# Designing a nanobody against an XRE family regulator

The target is an XRE family transcriptional regulator from Comamonas terrigena.

Target sequence: MAAVPKVKPNPEVVLSKATLNAAMQLGLNNAELAKVLGISEPSISRIASGSRHIDPHSREGQTALILVRIFRALDLLVGGDSSARNAWMTSHNKVIASVPKAAIQTVPGLVHTIDYLDGMKGAA

Starting nanobody, numbered sequentially along the chain: QVKLQQSGGGLVQPGGSLRLSCAASESISSIDAMGWYRQAPGNQRELVATILSGGTISYADSVKGRFTISRDNAKNTVYLQMNNLEPGDTAVYYCNLRRVRGIGTAEDYWGQGTQVTVSS

In silico complex, binder last:
């Protein structure tokens, strides 16, 4: 045998899978995910196929980590309910002053969204 | 600890209405998510309606247009108005308040449950 399959996880593969799952659960299509990460739609397709991975130390890797955190924080809020998660993403949010799905497609909006979700324990 | 006292259930004919109430022992103005769940015999507990921080309201598809969740912060009470009830709505209904406590943790407070039975 010329090669042995890779069986241990590596950070790029782990982040790539987590990012794709978060995008799917948040209702982002490839064009929207591309805007979140600041990369092209063909790059999203290559990540989805496994022919490219997201480097956690890159700019797109840092935004991907934030997107995964947004999904995890939101999923905690909604107790795992997909309908409530999707409603939150697509409805105007009074605190964010925007629709979260649109807001996260810009860097300021992405950061504002995670800051809001991270600060919920102290929000009043 | 937030304590929840539910009321308003009972037996009703199909097409009828009920209003469920859930009174909290503390202010609900700082609660991150509040909602109603139901569990029919042999089924898993399912979310019926929720109000999320930021103002988002969500309903299960099976109750959209028939059920309305609301809250009265002055009375620390969450309501579920159930109209045009069907036999499939028969279940024990639980209110839930959720407070997010830092990253990765949430505190859930549950009411005692109230039976709703829709039968002719």
């Amino acid at each position: 045998m010329a090669a042995v399959p890779k069986v241990k996880p590596n950070p790029e593969v782990v982040l790539s899978k987590a990012t794709l799952n978060a995008a799917m659960q948040l209702g982002l299509n490839n064009a929207e995910l591309a805007k979140v990460l600041g990369i092209s739609e063909p790059s999203i397709s290559r990540i989805a196929s496994g022919s490219r991975h997201i480097d956690p130390h890159s700019r797109e890797g840092q935004t991907a980590l934030i997107l995964v955190r947004i999904f995890r924080a939101l999923d905690l809020l909604v107790g795992g309910d997909s309908s409530a998660r999707n409603a939150w993403m697509t409805s105007h949010n009074k605190v964010i002053a925007s629709v979260p799905k649109a807001a996260i497609q810009t860097v300021p909006g992405l950061v504002h969204t995670i800051d809001y979700l991270d600060g919920m324990k102290g929000a009043a | 600890q937030v304590k929840l006292q539910q009321s308003g259930g009972g037996l009703v004919q199909p097409g009828g209405s009920l209003r469920l109430s859930c009174a909290a022992s503390e202010s609900i103005s700082s609660i991150d998510a509040m909602g109603w769940y139901r569990q029919a015999p042999g089924n898993q507990r399912e979310l019926v309606a929720t109000i999320l921080s930021g103002g988002t309201i969500s309903y299960a598809d099976s109750v959209k247009g028939r059920f309305t969740i609301s809250r009265d912060n002055a009375k620390n009470t969450v309501y579920l108005q159930m109209n045009n009830l069907e036999p499939g709505d028969t279940a024990v209904y639980y209110c839930n308040l959720r407070r997010v406590r830092g990253i990765g943790t949430a505190e859930d407070y549950w009411g005692q449950g109230t039976q709703v039975t829709v039968s002719s």

All structures and effects described here are computed predictions, untested by experiment.

## Variant 1

Problem: What does T105S do to the starting design's CDR3?

Solution: It is predicted to impair binding severely. The binder's Thr105 only grazes target Leu76, yet removing its methyl group leaves no reliable bound structure. So light a contact does not explain the loss.

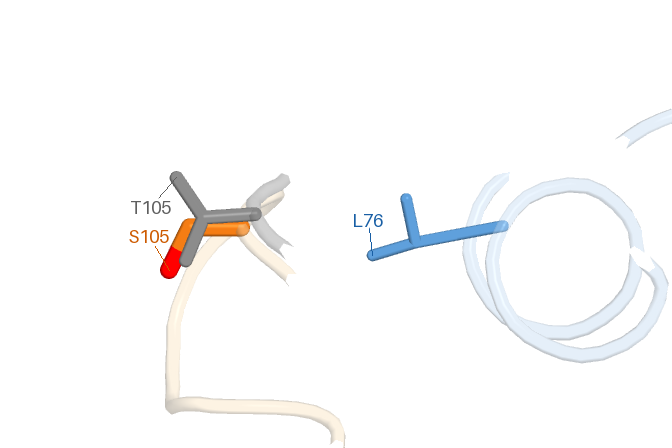
T105S near target Leu76, with the old side chain gray, the new one orange and target residues blue. Here and below, any dashes link polar atoms that lie close in one sampled model; the text follows the consensus of the predictions, so the two can differ.

## Variant 2

Problem: How does A33P + G54L + G102N, touching every CDR, fare?

Solution: Predicted binding falls sharply, and the complex becomes uncertain. The incumbent's Gly54 hydrogen-bonds through its backbone to target Lys94 and Tyr116, an arrangement leucine may disturb. Its Ala33 and Gly102 barely meet the target, but their replacements could restrict the loops.

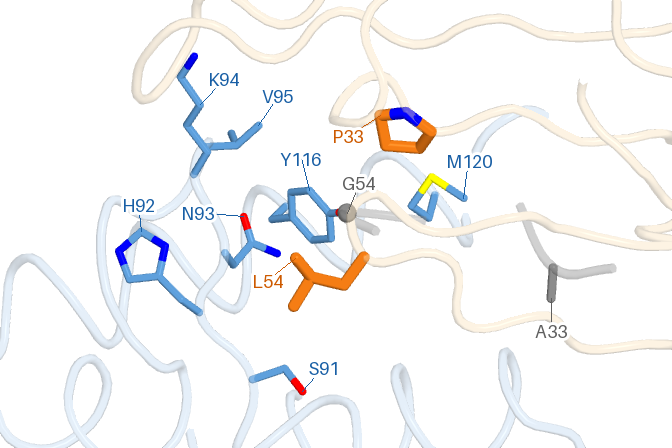
G54L and A33P, with target Lys94, Tyr116 and Met120.

## Variant 3

Problem: What follows from S58I + T105S, in CDR2 and CDR3?

Solution: The pair is predicted to impair binding. Binder Ile58 extends serine's contact with target Ala84 to Ala87, but binder Thr56 loses Ala87. Binder Ser105 still brushes target Leu76. Since T105S alone does worse, isoleucine may be compensating.

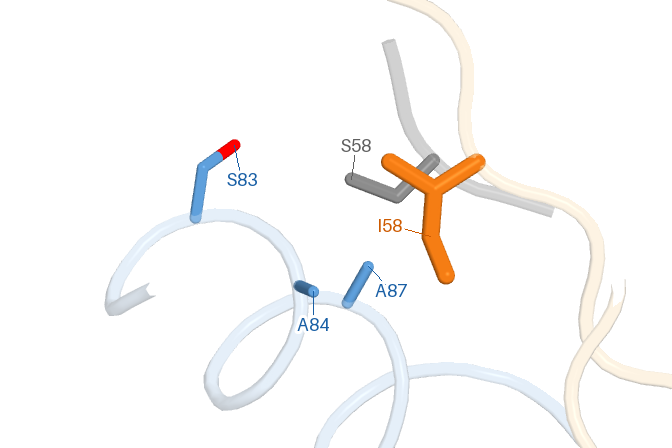
S58I beside target Ser83, Ala84 and Ala87.

## Variant 4

Problem: What about S30K in CDR1, combined with L52I + G54E in CDR2?

Solution: A large loss of binding is predicted, with no dependable pose. The incumbent's Ser30 has no steady partner, while its Leu52 rests on target Val78 and Trp88. Isoleucine's different branching might spoil that fit, or replacing Gly54 might disrupt the backbone hydrogen bonds.

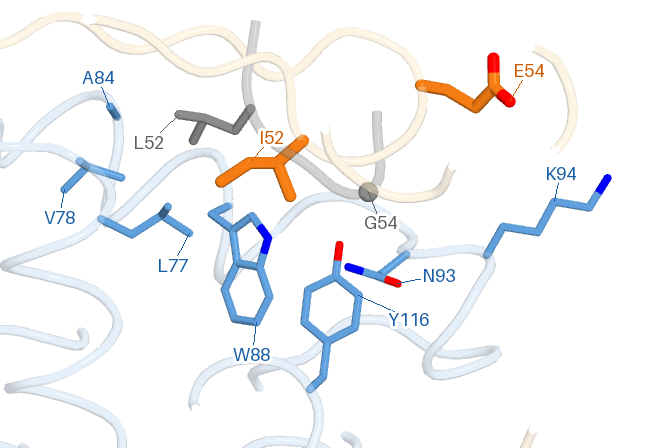
L52I and G54E, with target Val78, Trp88, Lys94 and Tyr116.

## Variant 5

Problem: How does S53I + R98L, making CDR2 and CDR3 more hydrophobic, turn out?

Solution: It is predicted to impair binding greatly, leaving the placement unresolved. The incumbent's Ser53 hydrogen-bonds to target Tyr116, and its Arg98 to the backbone of target Leu77. Neither new side chain can form hydrogen bonds, a plausible cause.

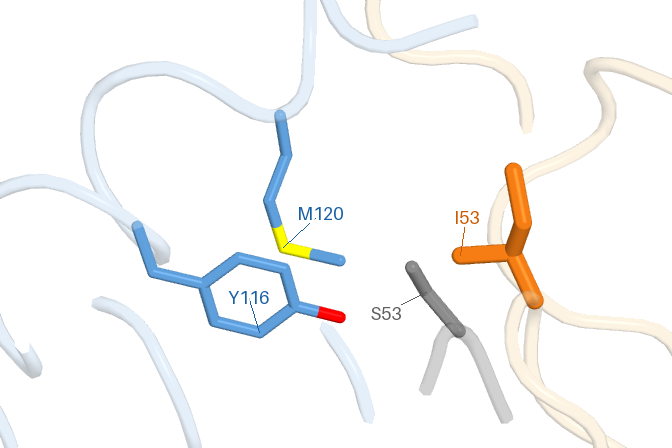
S53I overlaid on the earlier pose, near target Tyr116 and Met120.

## Variant 6

Problem: What is the effect of D32E + T105N, in CDR1 and CDR3?

Solution: Modelled binding is far poorer, and no convincing complex emerges. The incumbent's Asp32 lies against target Met120, and its Thr105 skims Leu76. These modest contacts offer no clear explanation.

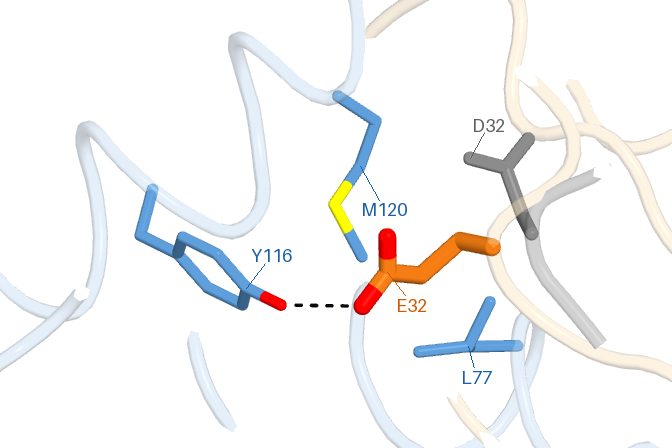
D32E near target Leu77, Tyr116 and Met120.

## Variant 7

Problem: What happens with S58F, an aromatic ring in CDR2?

Solution: It is predicted to improve binding and becomes the incumbent. Where serine meets only target Ala84, Phe58 covers Ser83, Ala84 and Ala87. These small helical residues probably offer an accessible surface for a flat ring. Binder Ser53 also gains a backbone hydrogen bond to target Trp88.

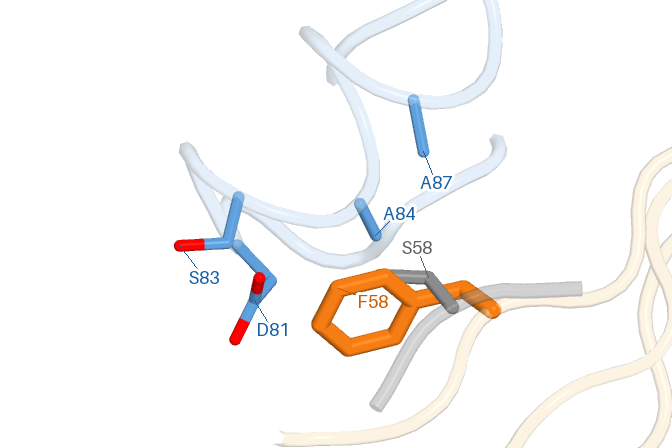
S58F with target Asp81, Ser83, Ala84 and Ala87.

## Variant 8

Problem: How does V100L + I103N in CDR3 compare with the incumbent?

Solution: Predicted binding improves, and both substitutions carry forward. Binder Leu100 keeps valine's contacts with target Leu76 and Leu77 and reaches Met120, while binder Leu52 gains Leu77. Binder Asn103 gives up isoleucine's faint contact with target Arg69 and Asp118. Fuller hydrophobic packing may help, though neither substitution is isolated.

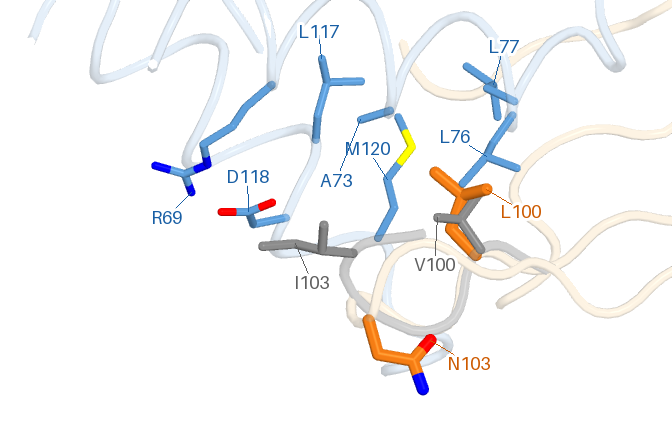
V100L and I103N, with target Arg69, Leu76, Leu77, Asp118 and Met120.

## Variant 9

Problem: What does D32W + F58Y do in CDR1 and CDR2?

Solution: This variant is predicted to impair binding. Binder Trp32 keeps aspartate's contact with target Met120 and adds a hydrogen bond to its backbone, while Tyr58 covers the same residues as phenylalanine. However, binder Leu52 loses target Leu77, which may outweigh the new bond.

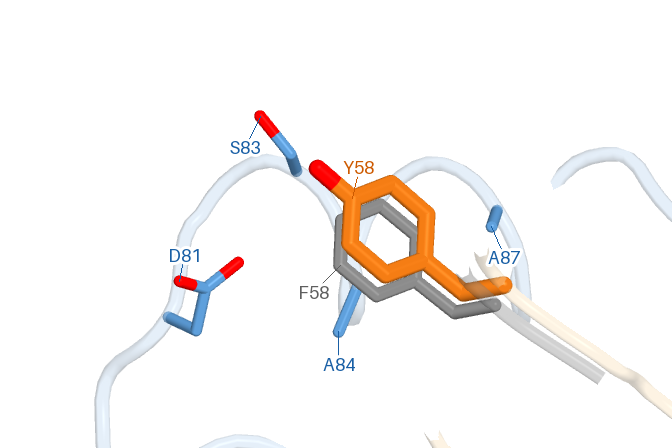
F58Y beside target Ser83, Ala84 and Ala87.

## Variant 10

Problem: What comes of shortening a CDR3 side chain with N103A?

Solution: Predicted binding is essentially unchanged, so the incumbent stays. Neither asparagine nor alanine steadily touches the target here, suggesting that the amide contributes little.

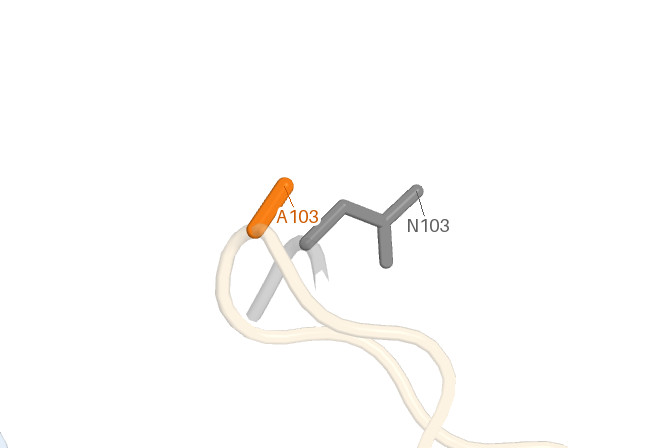
N103A, with no target residue close enough to draw.

## Variant 11

Problem: How does G54S in CDR2 fare alongside R99P + T105Y in CDR3?

Solution: The combination is predicted to impair binding badly, with no trustworthy pose. The incumbent's Arg99 and Thr105 make little or no target contact, though proline could distort their loop. Its Gly54, bonded to target Lys94 and Tyr116, may need a backbone shape that even serine disfavors.

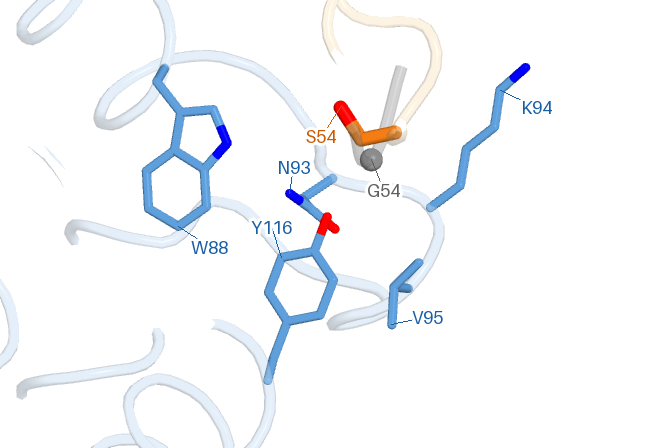
G54S overlaid on the earlier pose, near target Trp88, Lys94 and Tyr116.

## Variant 12

Problem: What results from changing CDR3's charges with L100K + R101E?

Solution: Binding is predicted to weaken greatly. Binder Lys100 forms a salt bridge with target Asp118 and touches Ala73 and Leu77, but abandons Leu76 and Met120. Binder Glu101 loses arginine's slight contact with target Lys121. In CDR2, Leu52 slips from target Leu77 and Val78 toward Ala84, and Ser53 loses its backbone bond to Tyr116. The salt bridge apparently cannot repay these losses.

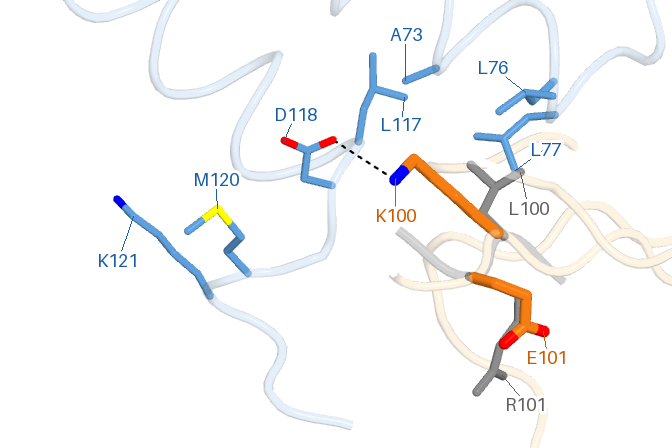
L100K and R101E, with target Ala73, Leu77, Asp118 and Lys121.

## Variant 13

Problem: What does R98Y do near the start of CDR3?

Solution: This single substitution is predicted to impair binding severely, leaving no credible complex. The incumbent's Arg98 both packs against target Leu77 and hydrogen-bonds to its backbone. A rigid ring probably cannot reproduce arginine's flexible reach and polar tip.

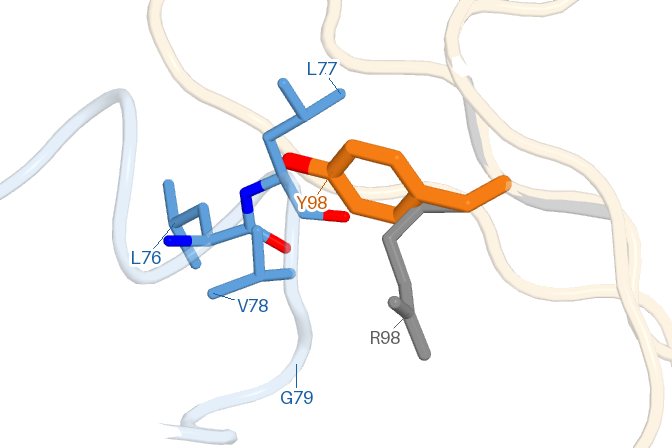
R98Y overlaid on the earlier pose, beside target Leu76, Leu77, Val78 and Gly79.

## Variant 14

Problem: How does L52D + R101K, in CDR2 and CDR3, perform?

Solution: A steep decline in binding is predicted. Binder Asp52 hydrogen-bonds to target Trp88 and Tyr116 and touches Leu77 and Met120, but loses leucine's packing on Val78 and Trp88. Neighboring Ser53 loses its bonds to Trp88 and Tyr116. Binder Lys101, like arginine, merely brushes target Lys121. Burying a carboxylate in this hydrophobic patch is the likelier cost.

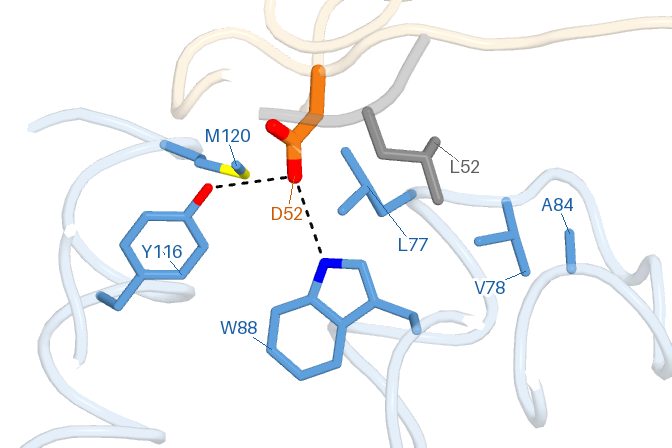
L52D with target Leu77, Val78, Trp88, Tyr116 and Met120.

## Variant 15

Problem: What follows from F58N + R99M, in CDR2 and CDR3?

Solution: Predicted binding is much worse, and the pose is uncertain. The incumbent's Arg99 has no steady target partner, so suspicion falls on losing Phe58, whose cover of target Ser83, Ala84 and Ala87 a small amide is unlikely to match.

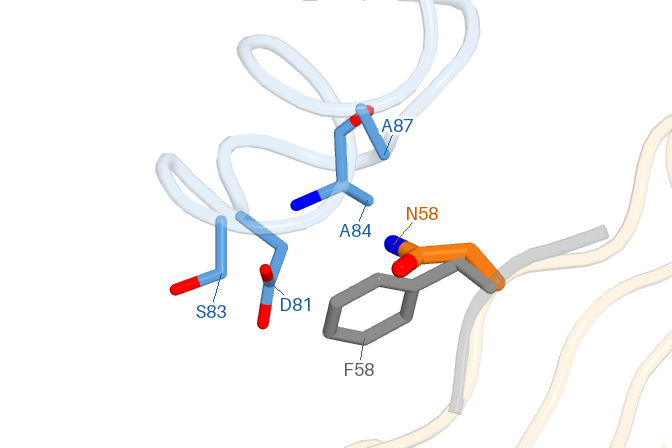
F58N overlaid on the earlier pose, beside target Ser83, Ala84 and Ala87.

## Variant 16

Problem: What happens when D32W + N103A + G104A alters CDR1 and CDR3 together?

Solution: The trio is predicted to improve binding and becomes the incumbent. Binder Ala103 now packs against target Asp118 and hydrogen-bonds to it through the backbone, while Ala104, like glycine, grazes Leu76. Binder Trp32 leaves target Met120 and only skims Leu77 and Ala124. Binder Ile31 gains target Leu77 and Tyr116, and Arg98 gains Val78, although Leu52 loses Val78 and Ser53 keeps only its backbone bond to Tyr116. Since N103A alone is neutral, the benefit may come from the loops resettling together.

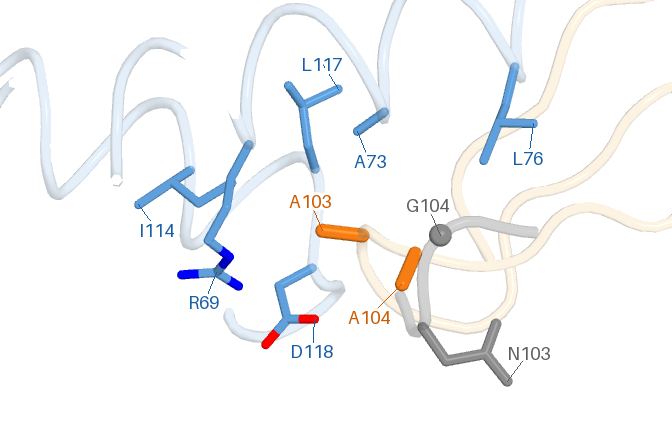
N103A and G104A, with the old binder overlaid on the new pose, near target Leu76, Leu117 and Asp118.

## Variant 17

Problem: What is the effect of R98G + A104V in CDR3?

Solution: It is predicted to impair binding heavily, with no settled pose. The incumbent's Arg98 lies along target Leu77, Val78 and Gly79, and glycine has no side chain to fill that space. Valine could also crowd the loop where Ala104 brushes target Leu76.

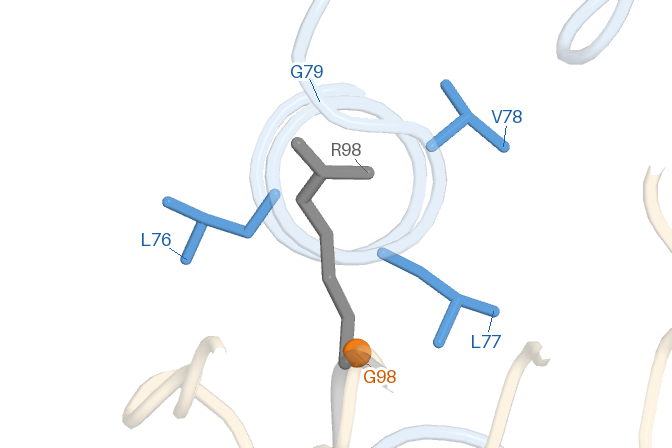
R98G overlaid on the earlier pose, beside target Leu77, Val78 and Gly79.

## Variant 18

Problem: How does L100V + T105R in CDR3 fare?

Solution: Modelled binding drops substantially. Binder Val100 keeps target Leu77 but trades Leu117 for Ala73 and Leu76, while Arg105, like threonine, barely reaches Leu76. Binder Ser53 regains its bond to target Trp88, but Ile31 and Leu52 lose Leu77, and Phe58 loses Ala87. Packing seems to loosen across the interface, and either substitution could be responsible.

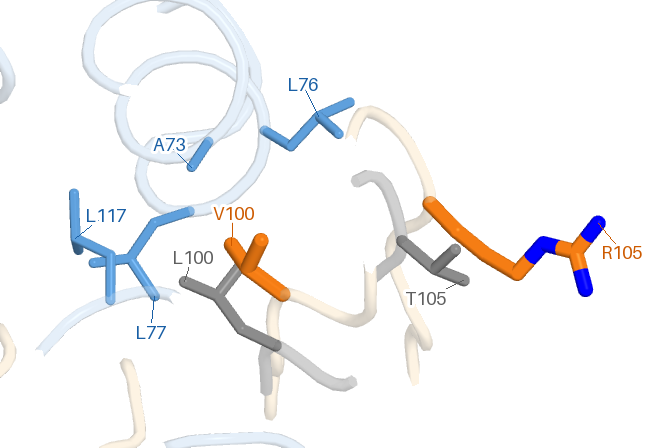
L100V and T105R, with target Ala73, Leu76, Leu77 and Leu117.

## What the target wants

The best design is variant 16, carrying D32W + S58F + V100L + I103A + G104A relative to the start. Its predicted binding is far better, and its interface is confidently modelled.

Final sequence: QVKLQQSGGGLVQPGGSLRLSCAASESISSIWAMGWYRQAPGNQRELVATILSGGTIFYADSVKGRFTISRDNAKNTVYLQMNNLEPGDTAVYYCNLRRLRGAATAEDYWGQGTQVTVSS

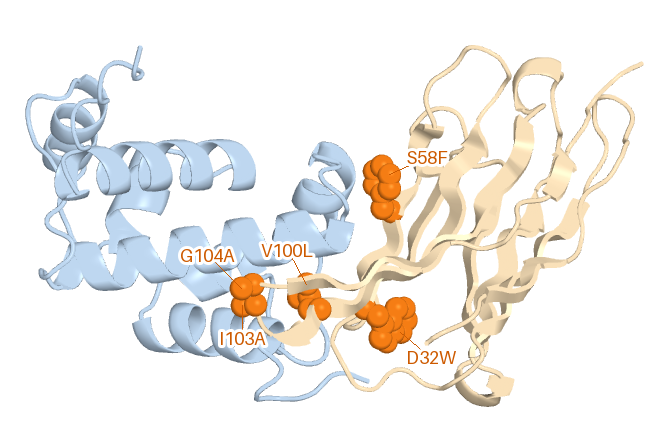
The final complex, with the target pale blue, the binder pale orange and the changed side chains as orange spheres.

The predictions favor hydrophobic packing around target Leu77, supplied by binder Ile31, Ala33, Leu52 and Leu100 together with the long side chain of Arg98. Leu52 also covers target Trp88, and Leu100 reaches Leu117. On the target's Ser83, Ala84 and Ala87, they favor phenylalanine at binder position 58, the only gain traced to a single substitution.

Small residues suit the modelled backbone hydrogen bonds: binder Ser53 to target Tyr116, Gly54 to Lys94, and Ala103 to Asp118.

The predictions discourage charge at binder positions 52 and 100, and replacing Gly54, Arg98 or Thr105, although most of that evidence comes from combined substitutions. A new hydrogen bond or salt bridge is not expected to help if it costs the surrounding packing.